Interviewer: The target is a bacterial HPr family phosphocarrier protein.

Target sequence: MPRARVTIQRGAGLHARPAAEFVKLANRFTASTKVRLNGRQADAKSILGILGLGANGGAEVELEVEGEDAEPALAALRDFLETPTE

Starting minibinder: SSAAYMRVIELIQKLVKKGDYKKVAKVLKKNAKLFSALEIVLILGAAVKHMDKGLTPEQKKTQKKMKKAMMAYKDNGGDVSAEELIKIINED

Here is the predicted structure of the unmutated complex.
């Protein structure tokens, strides 16, 4: 079960448009992904869940991915979070 | 504040699960300052996606208003204020 600790390099974190893009990316995979921050967790495919994390830029999240395409899913989601924007 | 934002999203998640979509609209109205217009549209989309067969008349009326607000946002290229979206979803 692939897992990674990722520091969010996007300045806006996982709010508004970056959150929508992250969820859209997660939905491209059949694997399920949990995102954990400060004792809270969310389904990466749930926009309300992701918005509710309150994840700001610089936050360290844990990704846990399960399923047939878990390795490419983890890689894609980590890359998204680690790609600096703005 | 960040704590208030997360608490309101959690409340909205619970309301969506219960099918209390009218209360979702009221909670967004009460907490409008916490959300951008885009975030409101995303929240409305999640609520509409959760709706399915067997909607009560009240739920159908609320669904129509949520879809109207989402359409207004899209049709104006996102040039719709959070306040205006909230007005649409809370119309009588």
């Amino acid at each position: 079960m692939p897992r990674a600790r990722v520091t969010i390099q996007r300045g806006a974190g996982l709010h508004a448009r970056p959150a929508a893009e992250f969820v859209k990316l997660a939905n491209r995979f059949t694997a399920s992904t949990k995102v954990r921050l400060n004792g809270r967790q969310a389904d990466a495919k749930s926009i309300l869940g992701i918005l509710g994390l309150g994840a700001n830029g610089g936050a360290e999240v844990e990704l846990e991915v399960e399923g047939e395409d878990a390795e490419p899913a983890l890689a894609a989601l980590r890359d998204f979070l680690e790609t600096p924007t703005e | 504040s960040s704590a208030a934002y997360m608490r309101v999203i959690e409340l909205i998640q619970k309301l969506v699960k219960k099918g209390d979509y009218k209360k979702v609209a009221k909670v967004l109205k009460k907490n409008a300052k916490l959300f951008s217009a885009l975030e409101i549209v995303l929240i409305l989309g999640a609520a509409v996606k959760h709706m399915d067969k067997g909607l009560t008349p009240e739920q159908k009326k609320t669904q129509k208003k949520m879809k109207k607000a989402m359409m207004a946002y899209k049709d104006n290229g996102g040039d719709v204020s959070a306040e205006e979206l909230i007005k649409i979803i809370n119309e009588d």

Designer: All structures and binding changes discussed here are computed predictions, not laboratory measurements.

Interviewer: Does L42A make this design a weaker binder of the target?

Designer: Yes, it is predicted to be far weaker. Leu42, on the binder's third helix, rests against the target's Ala16, Ala20 and Ile47. Alanine keeps only a glancing contact with Ile47. Those three residues form a nonpolar patch, and a single methyl group is probably too short to cover it. The starting design remains the parent sequence.

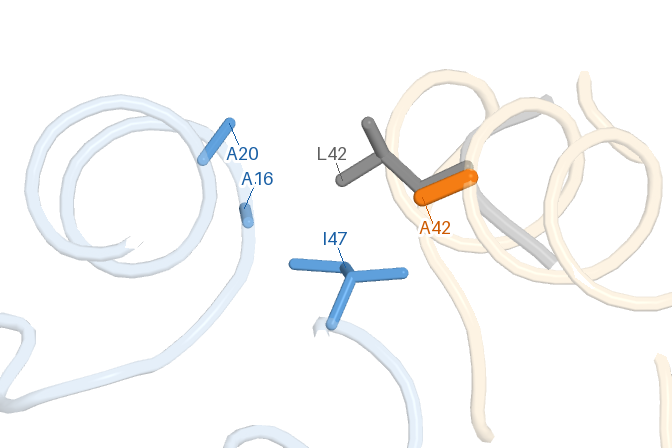
L42A beside the target's Ala16, Ala20 and Ile47, with the old side chain in gray, the new one in orange and target residues in blue. Dashes in these pictures mark polar contacts in a single prediction; the description keeps to bonds found in a majority of the models.

Interviewer: Does L42Y leave binding intact?

Designer: No, it is predicted to impair binding, though less than alanine does. Tyrosine still lies against the target's Ala16 and Ala20 but loses Ile47. It has plenty of bulk, so I infer that shape matters too: a flat ring covers this patch less well than leucine's branched tip. Leu42 stays.

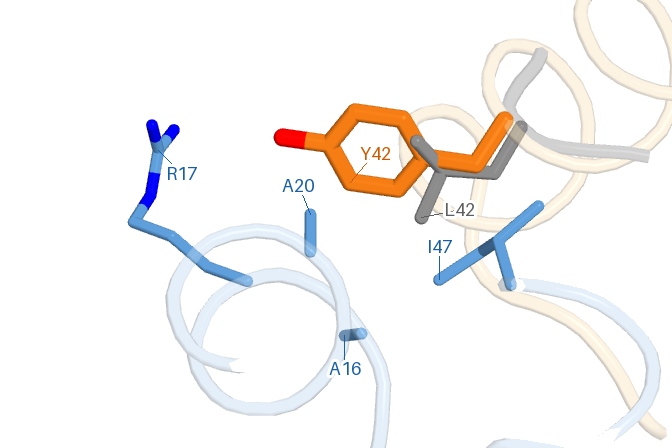
L42Y with the target's Ala16, Arg17, Ala20 and Ile47.

Interviewer: Is the M6I variant worse at binding than the parent sequence?

Designer: No, it is predicted to be better. Met6, on the binder's first helix, touches the target's Arg40, Leu53 and Gly54. Isoleucine keeps Arg40 and Gly54 and gives up Leu53, so the contacts alone don't explain the gain. A stiffer nonpolar side chain may lose less freedom on binding than flexible methionine. M6I joins the parent sequence.

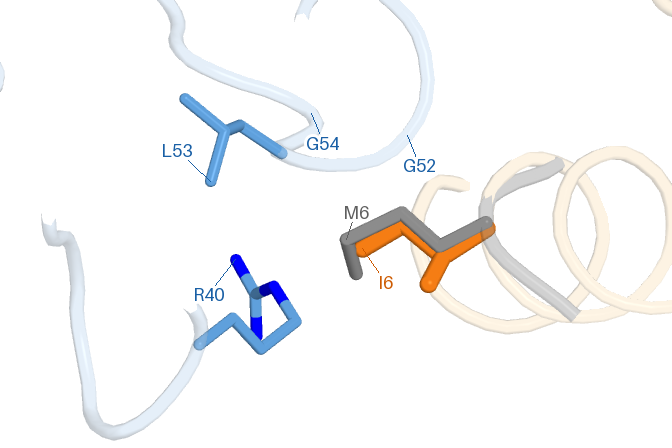
M6I with the target's Arg40, Gly52, Leu53 and Gly54.

Interviewer: Suppose Y73W is introduced. What happens to binding?

Designer: Probably little change at all, according to the prediction. Tyr73, on the binder's fourth helix, only grazes the target's Arg17, and tryptophan makes no lasting contact. Aromatic rings can stack against arginine, but this position seems too peripheral to benefit. The mutation is not kept.

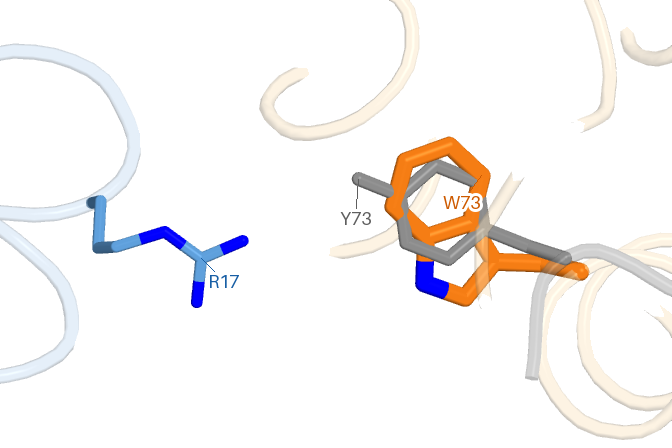
Y73W near the target's Arg17.

Interviewer: Would L42G tighten or loosen the grip on the target?

Designer: It is predicted to loosen it greatly. The variant has no reliable modelled placement on the target, so I can't describe new contacts. Glycine removes the side chain that covers the target's Ala16, Ala20 and Ile47, and it also tends to destabilize helices. Either could contribute, and the parent sequence keeps leucine.

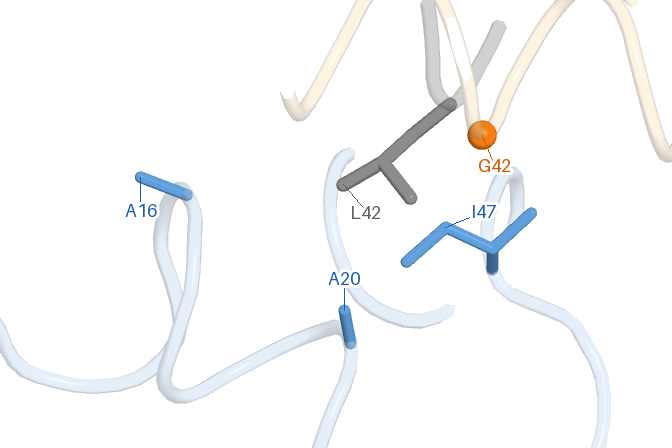
L42G with the target's Ala16, Ala20 and Ile47.

Interviewer: Does L42K make the binder stick better?

Designer: No, predicted binding is much worse, and again the docking is too uncertain to read contacts from. Lysine is long enough, but it ends in a positive charge. Burying that against the target's Ala16, Ala20 and Ile47, which offer no countercharge, would likely be costly. It is set aside.

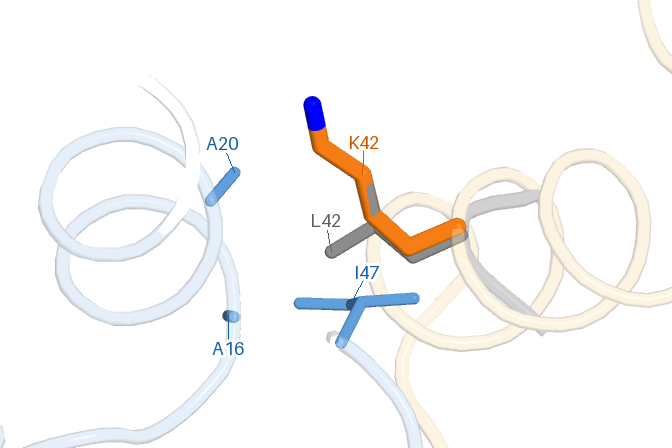
L42K laid onto the parent sequence's pose, with the target's Ala16, Ala20 and Ile47.

Interviewer: Does Y5I make it a weaker binder?

Designer: Yes, weaker in the prediction. Tyr5, on the binder's first helix, brushes the target's His15 and Leu51, while isoleucine brushes only Leu51. Such light contacts explain the drop only partly. Tyrosine's longer reach, ring and hydroxyl may suit a spot with both a polar and a nonpolar neighbor. Tyr5 is retained.

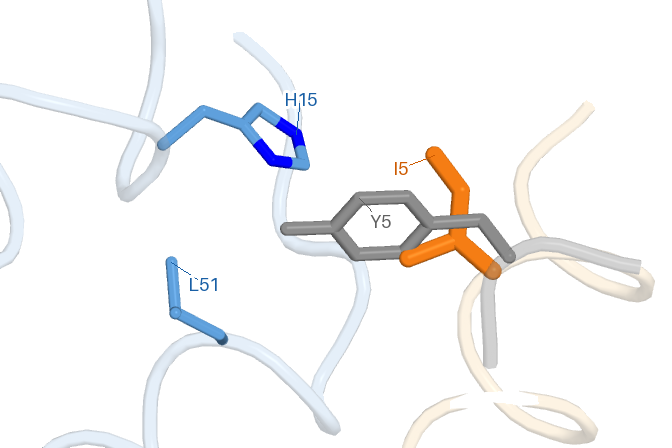
Y5I with the target's His15 and Leu51.

Interviewer: Does L38W leave binding intact?

Designer: No, it is expected to impair binding severely. Leu38, on the binder's third helix, sits against the target's Ala16 and Arg17. Tryptophan keeps both and adds Ala20, while the binder's neighboring Glu39 loses its hydrogen bond to the backbone of the target's Ala16. My inference is that the large ring crowds this area and disturbs the helix's fit, so touching more residues doesn't help. Leu38 stays.

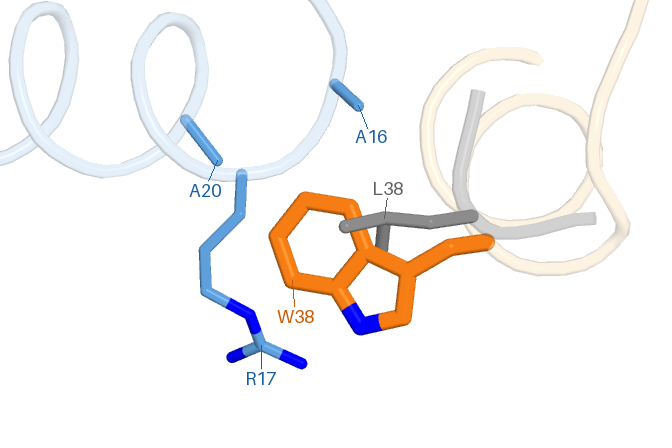
L38W with the target's Ala16, Arg17 and Ala20.

Interviewer: Is the I9M variant worse at binding than the parent sequence?

Designer: No, it is better in the model. Both isoleucine and methionine at this first-helix position lie against the target's Leu51 and Gly52. The differences appear nearby. The binder's Tyr5 now settles against the target's Leu51 and Gly54 and forms a hydrogen bond to the Leu51 backbone, while the binder's Ile6 loses contact with Gly54. Unbranched, flexible methionine may let the helix sit in a way that suits Tyr5. The parent sequence now carries M6I+I9M.

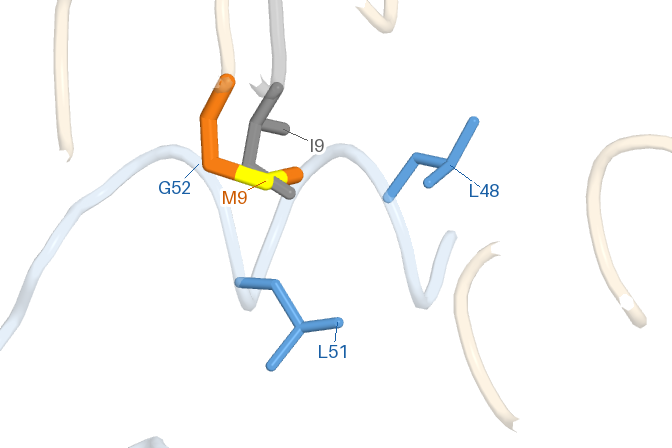
I9M with the target's Leu48, Leu51 and Gly52.

Interviewer: Suppose M71K is introduced. What happens then?

Designer: Predicted binding hardly changes. Position 71 is on the binder's fourth helix, and neither methionine nor lysine keeps up any contact with the target. That probably explains why the added charge is tolerated. The parent sequence is unchanged.

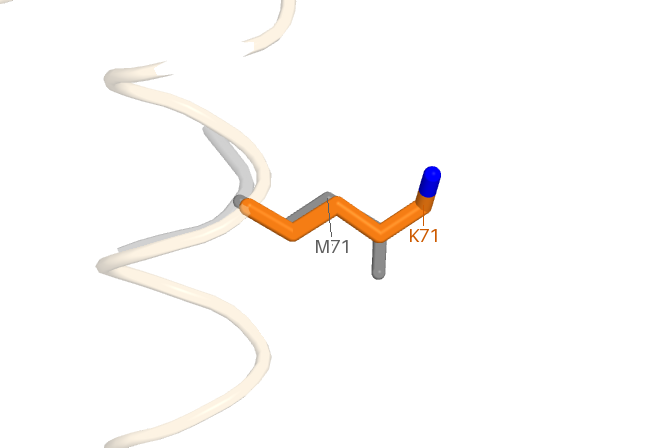
M71K, with no target residue close enough to be drawn.

Interviewer: Would I6Q tighten or loosen the grip?

Designer: Loosen it, the prediction says. The binder's Ile6 rests on the target's Arg40. Glutamine keeps that contact and adds a hydrogen bond to the backbone of the target's Leu53. A polar group must shed water to make such a bond, so the net gain can be small or negative. With isoleucine ahead of both methionine and glutamine, this site seems to prefer a compact, nonpolar side chain. Ile6 stays.

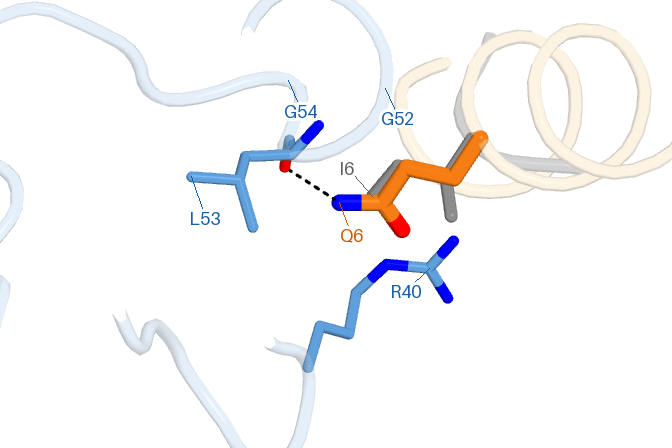
I6Q with the target's Arg40, Gly52, Leu53 and Gly54.

Interviewer: Does E10Y make the binder stick better?

Designer: No, predicted binding stays roughly where it was. Glu10, on the binder's first helix, is just within reach of the target's Arg40, and tyrosine has no consistent contact. Glutamate and arginine carry opposite charges, but this pair apparently contributes little. The mutation is not carried forward.

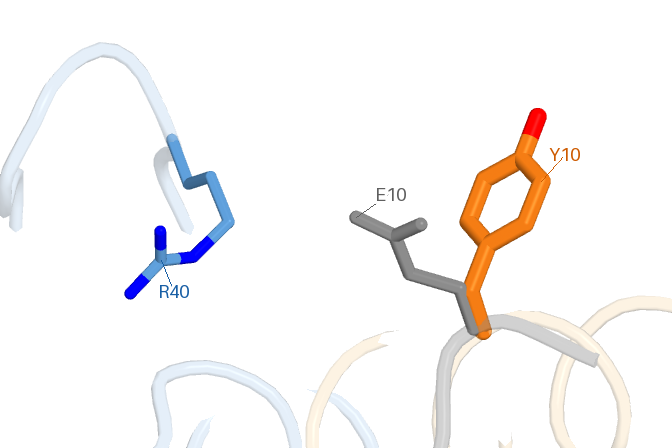
E10Y near the target's Arg40.

Interviewer: Does S2N make it a weaker binder?

Designer: No, modelled binding is about unchanged. Ser2, at the start of the binder's first helix, skims the target's Asn56. Asparagine instead forms a hydrogen bond to the backbone of the target's Gly54. At the end of a helix and beside a target loop, water can probably supply an equally good partner. Ser2 remains.

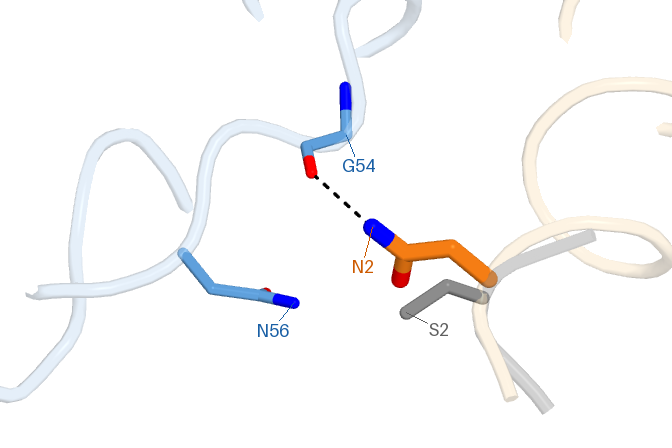
S2N with the target's Gly54 and Asn56.

Interviewer: Does L42T leave binding intact?

Designer: No, the predicted loss is large. Threonine holds on to the target's Ile47 but no longer reaches Ala16 or Ala20, and the binder's Glu39 loses its hydrogen bond to the Ala16 backbone. Threonine is shorter than leucine, partly polar and less suited to helices. Tyrosine keeps the two alanines and threonine keeps the isoleucine, yet both fall short, which suggests that covering the whole patch matters. Leu42 is kept.

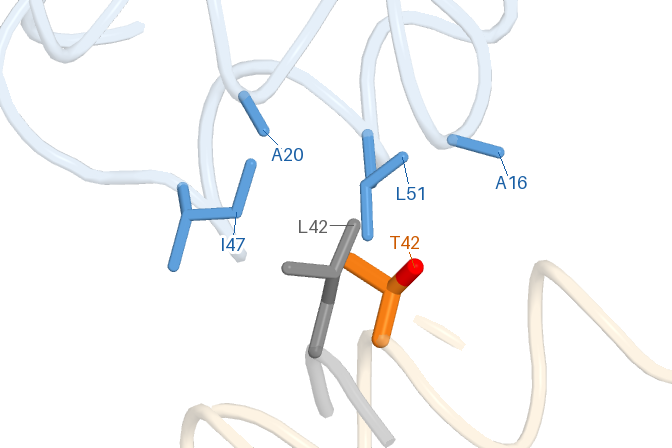
L42T with the target's Ala16, Ala20, Ile47 and Leu51.

Interviewer: Is the Q13K variant worse at binding than the parent sequence?

Designer: No, it is predicted to be equivalent. Gln13, on the binder's first helix, leans on the target's Leu48, and lysine does the same. Both have a stretch of methylene groups that can lie against leucine, probably leaving the polar tip in water. The parent sequence keeps glutamine.

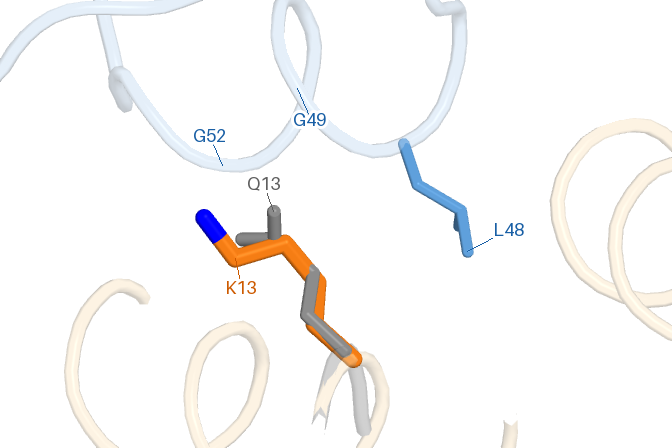
Q13K with the target's Leu48, Gly49 and Gly52.

Interviewer: Suppose E39T is introduced. What happens to binding?

Designer: Little change is expected. Glu39, on the binder's third helix, rests against the target's Ala16 and makes hydrogen bonds to that residue's backbone and to His15. Threonine loses those bonds and only brushes Ala16 and Leu51. The bonds may do little more than repay the cost of taking glutamate out of water. This also suggests that losing the backbone bond is not the main reason L38W and L42T fare badly. Glu39 stays.

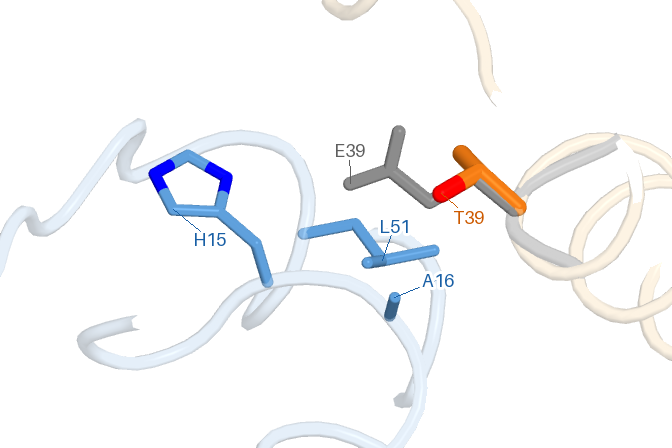
E39T with the target's His15, Ala16 and Leu51.

Interviewer: Would A72K tighten or loosen the grip?

Designer: Neither, going by the prediction. Ala72, on the binder's fourth helix, has no persistent contact with the target, and even the longer lysine finds none. The position appears to lie outside the interface, and the mutation is not adopted.

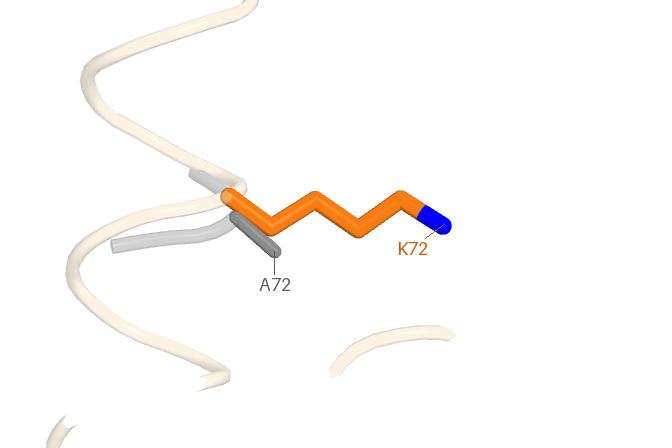
A72K, with no target residue near enough to be drawn.

Interviewer: Which design comes out best overall?

Designer: The one carrying M6I+I9M. It is predicted to bind better than the starting design, and its interface is modelled with confidence.

Final sequence: SSAAYIRVMELIQKLVKKGDYKKVAKVLKKNAKLFSALEIVLILGAAVKHMDKGLTPEQKKTQKKMKKAMMAYKDNGGDVSAEELIKIINED

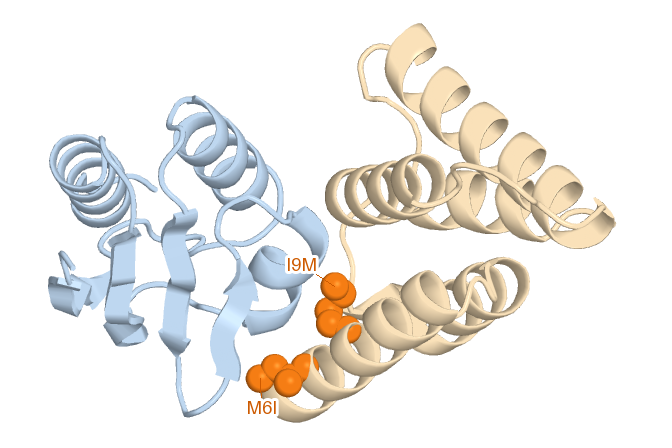
The whole final complex, with the target in pale blue, the binder in pale orange and the M6I and I9M side chains as orange spheres.

Interviewer: What does this target want from a binder?

Designer: The predictions favor a close, largely nonpolar fit from the binder's first and third helices. On the third, they favor leucine at 42, spanning the target's Ala16, Ala20 and Ile47, and leucine over tryptophan at 38, against Ala16 and Arg17.

On the first helix, they favor tyrosine at 5, lying against the target's His15, Leu51 and Gly54 with a hydrogen bond to the Leu51 backbone. They also favor compact isoleucine at 6, against the target's Arg40, and flexible methionine at 9, over Leu51 and Gly52.

The target's Leu48 is surrounded by the binder's Gln13, Val16, Ile43 and Ala46. Lysine serves equally well at 13, and the other three positions are untested. The mutations at binder positions 2, 10, 39 and 71 to 73 make little predicted difference.

The predictions argue against small, polar, charged or aromatic replacements at 42, a bulky ring at 38, isoleucine at 5 and glutamine at 6. They also caution against choosing a side chain just because it adds a hydrogen bond or touches another target residue.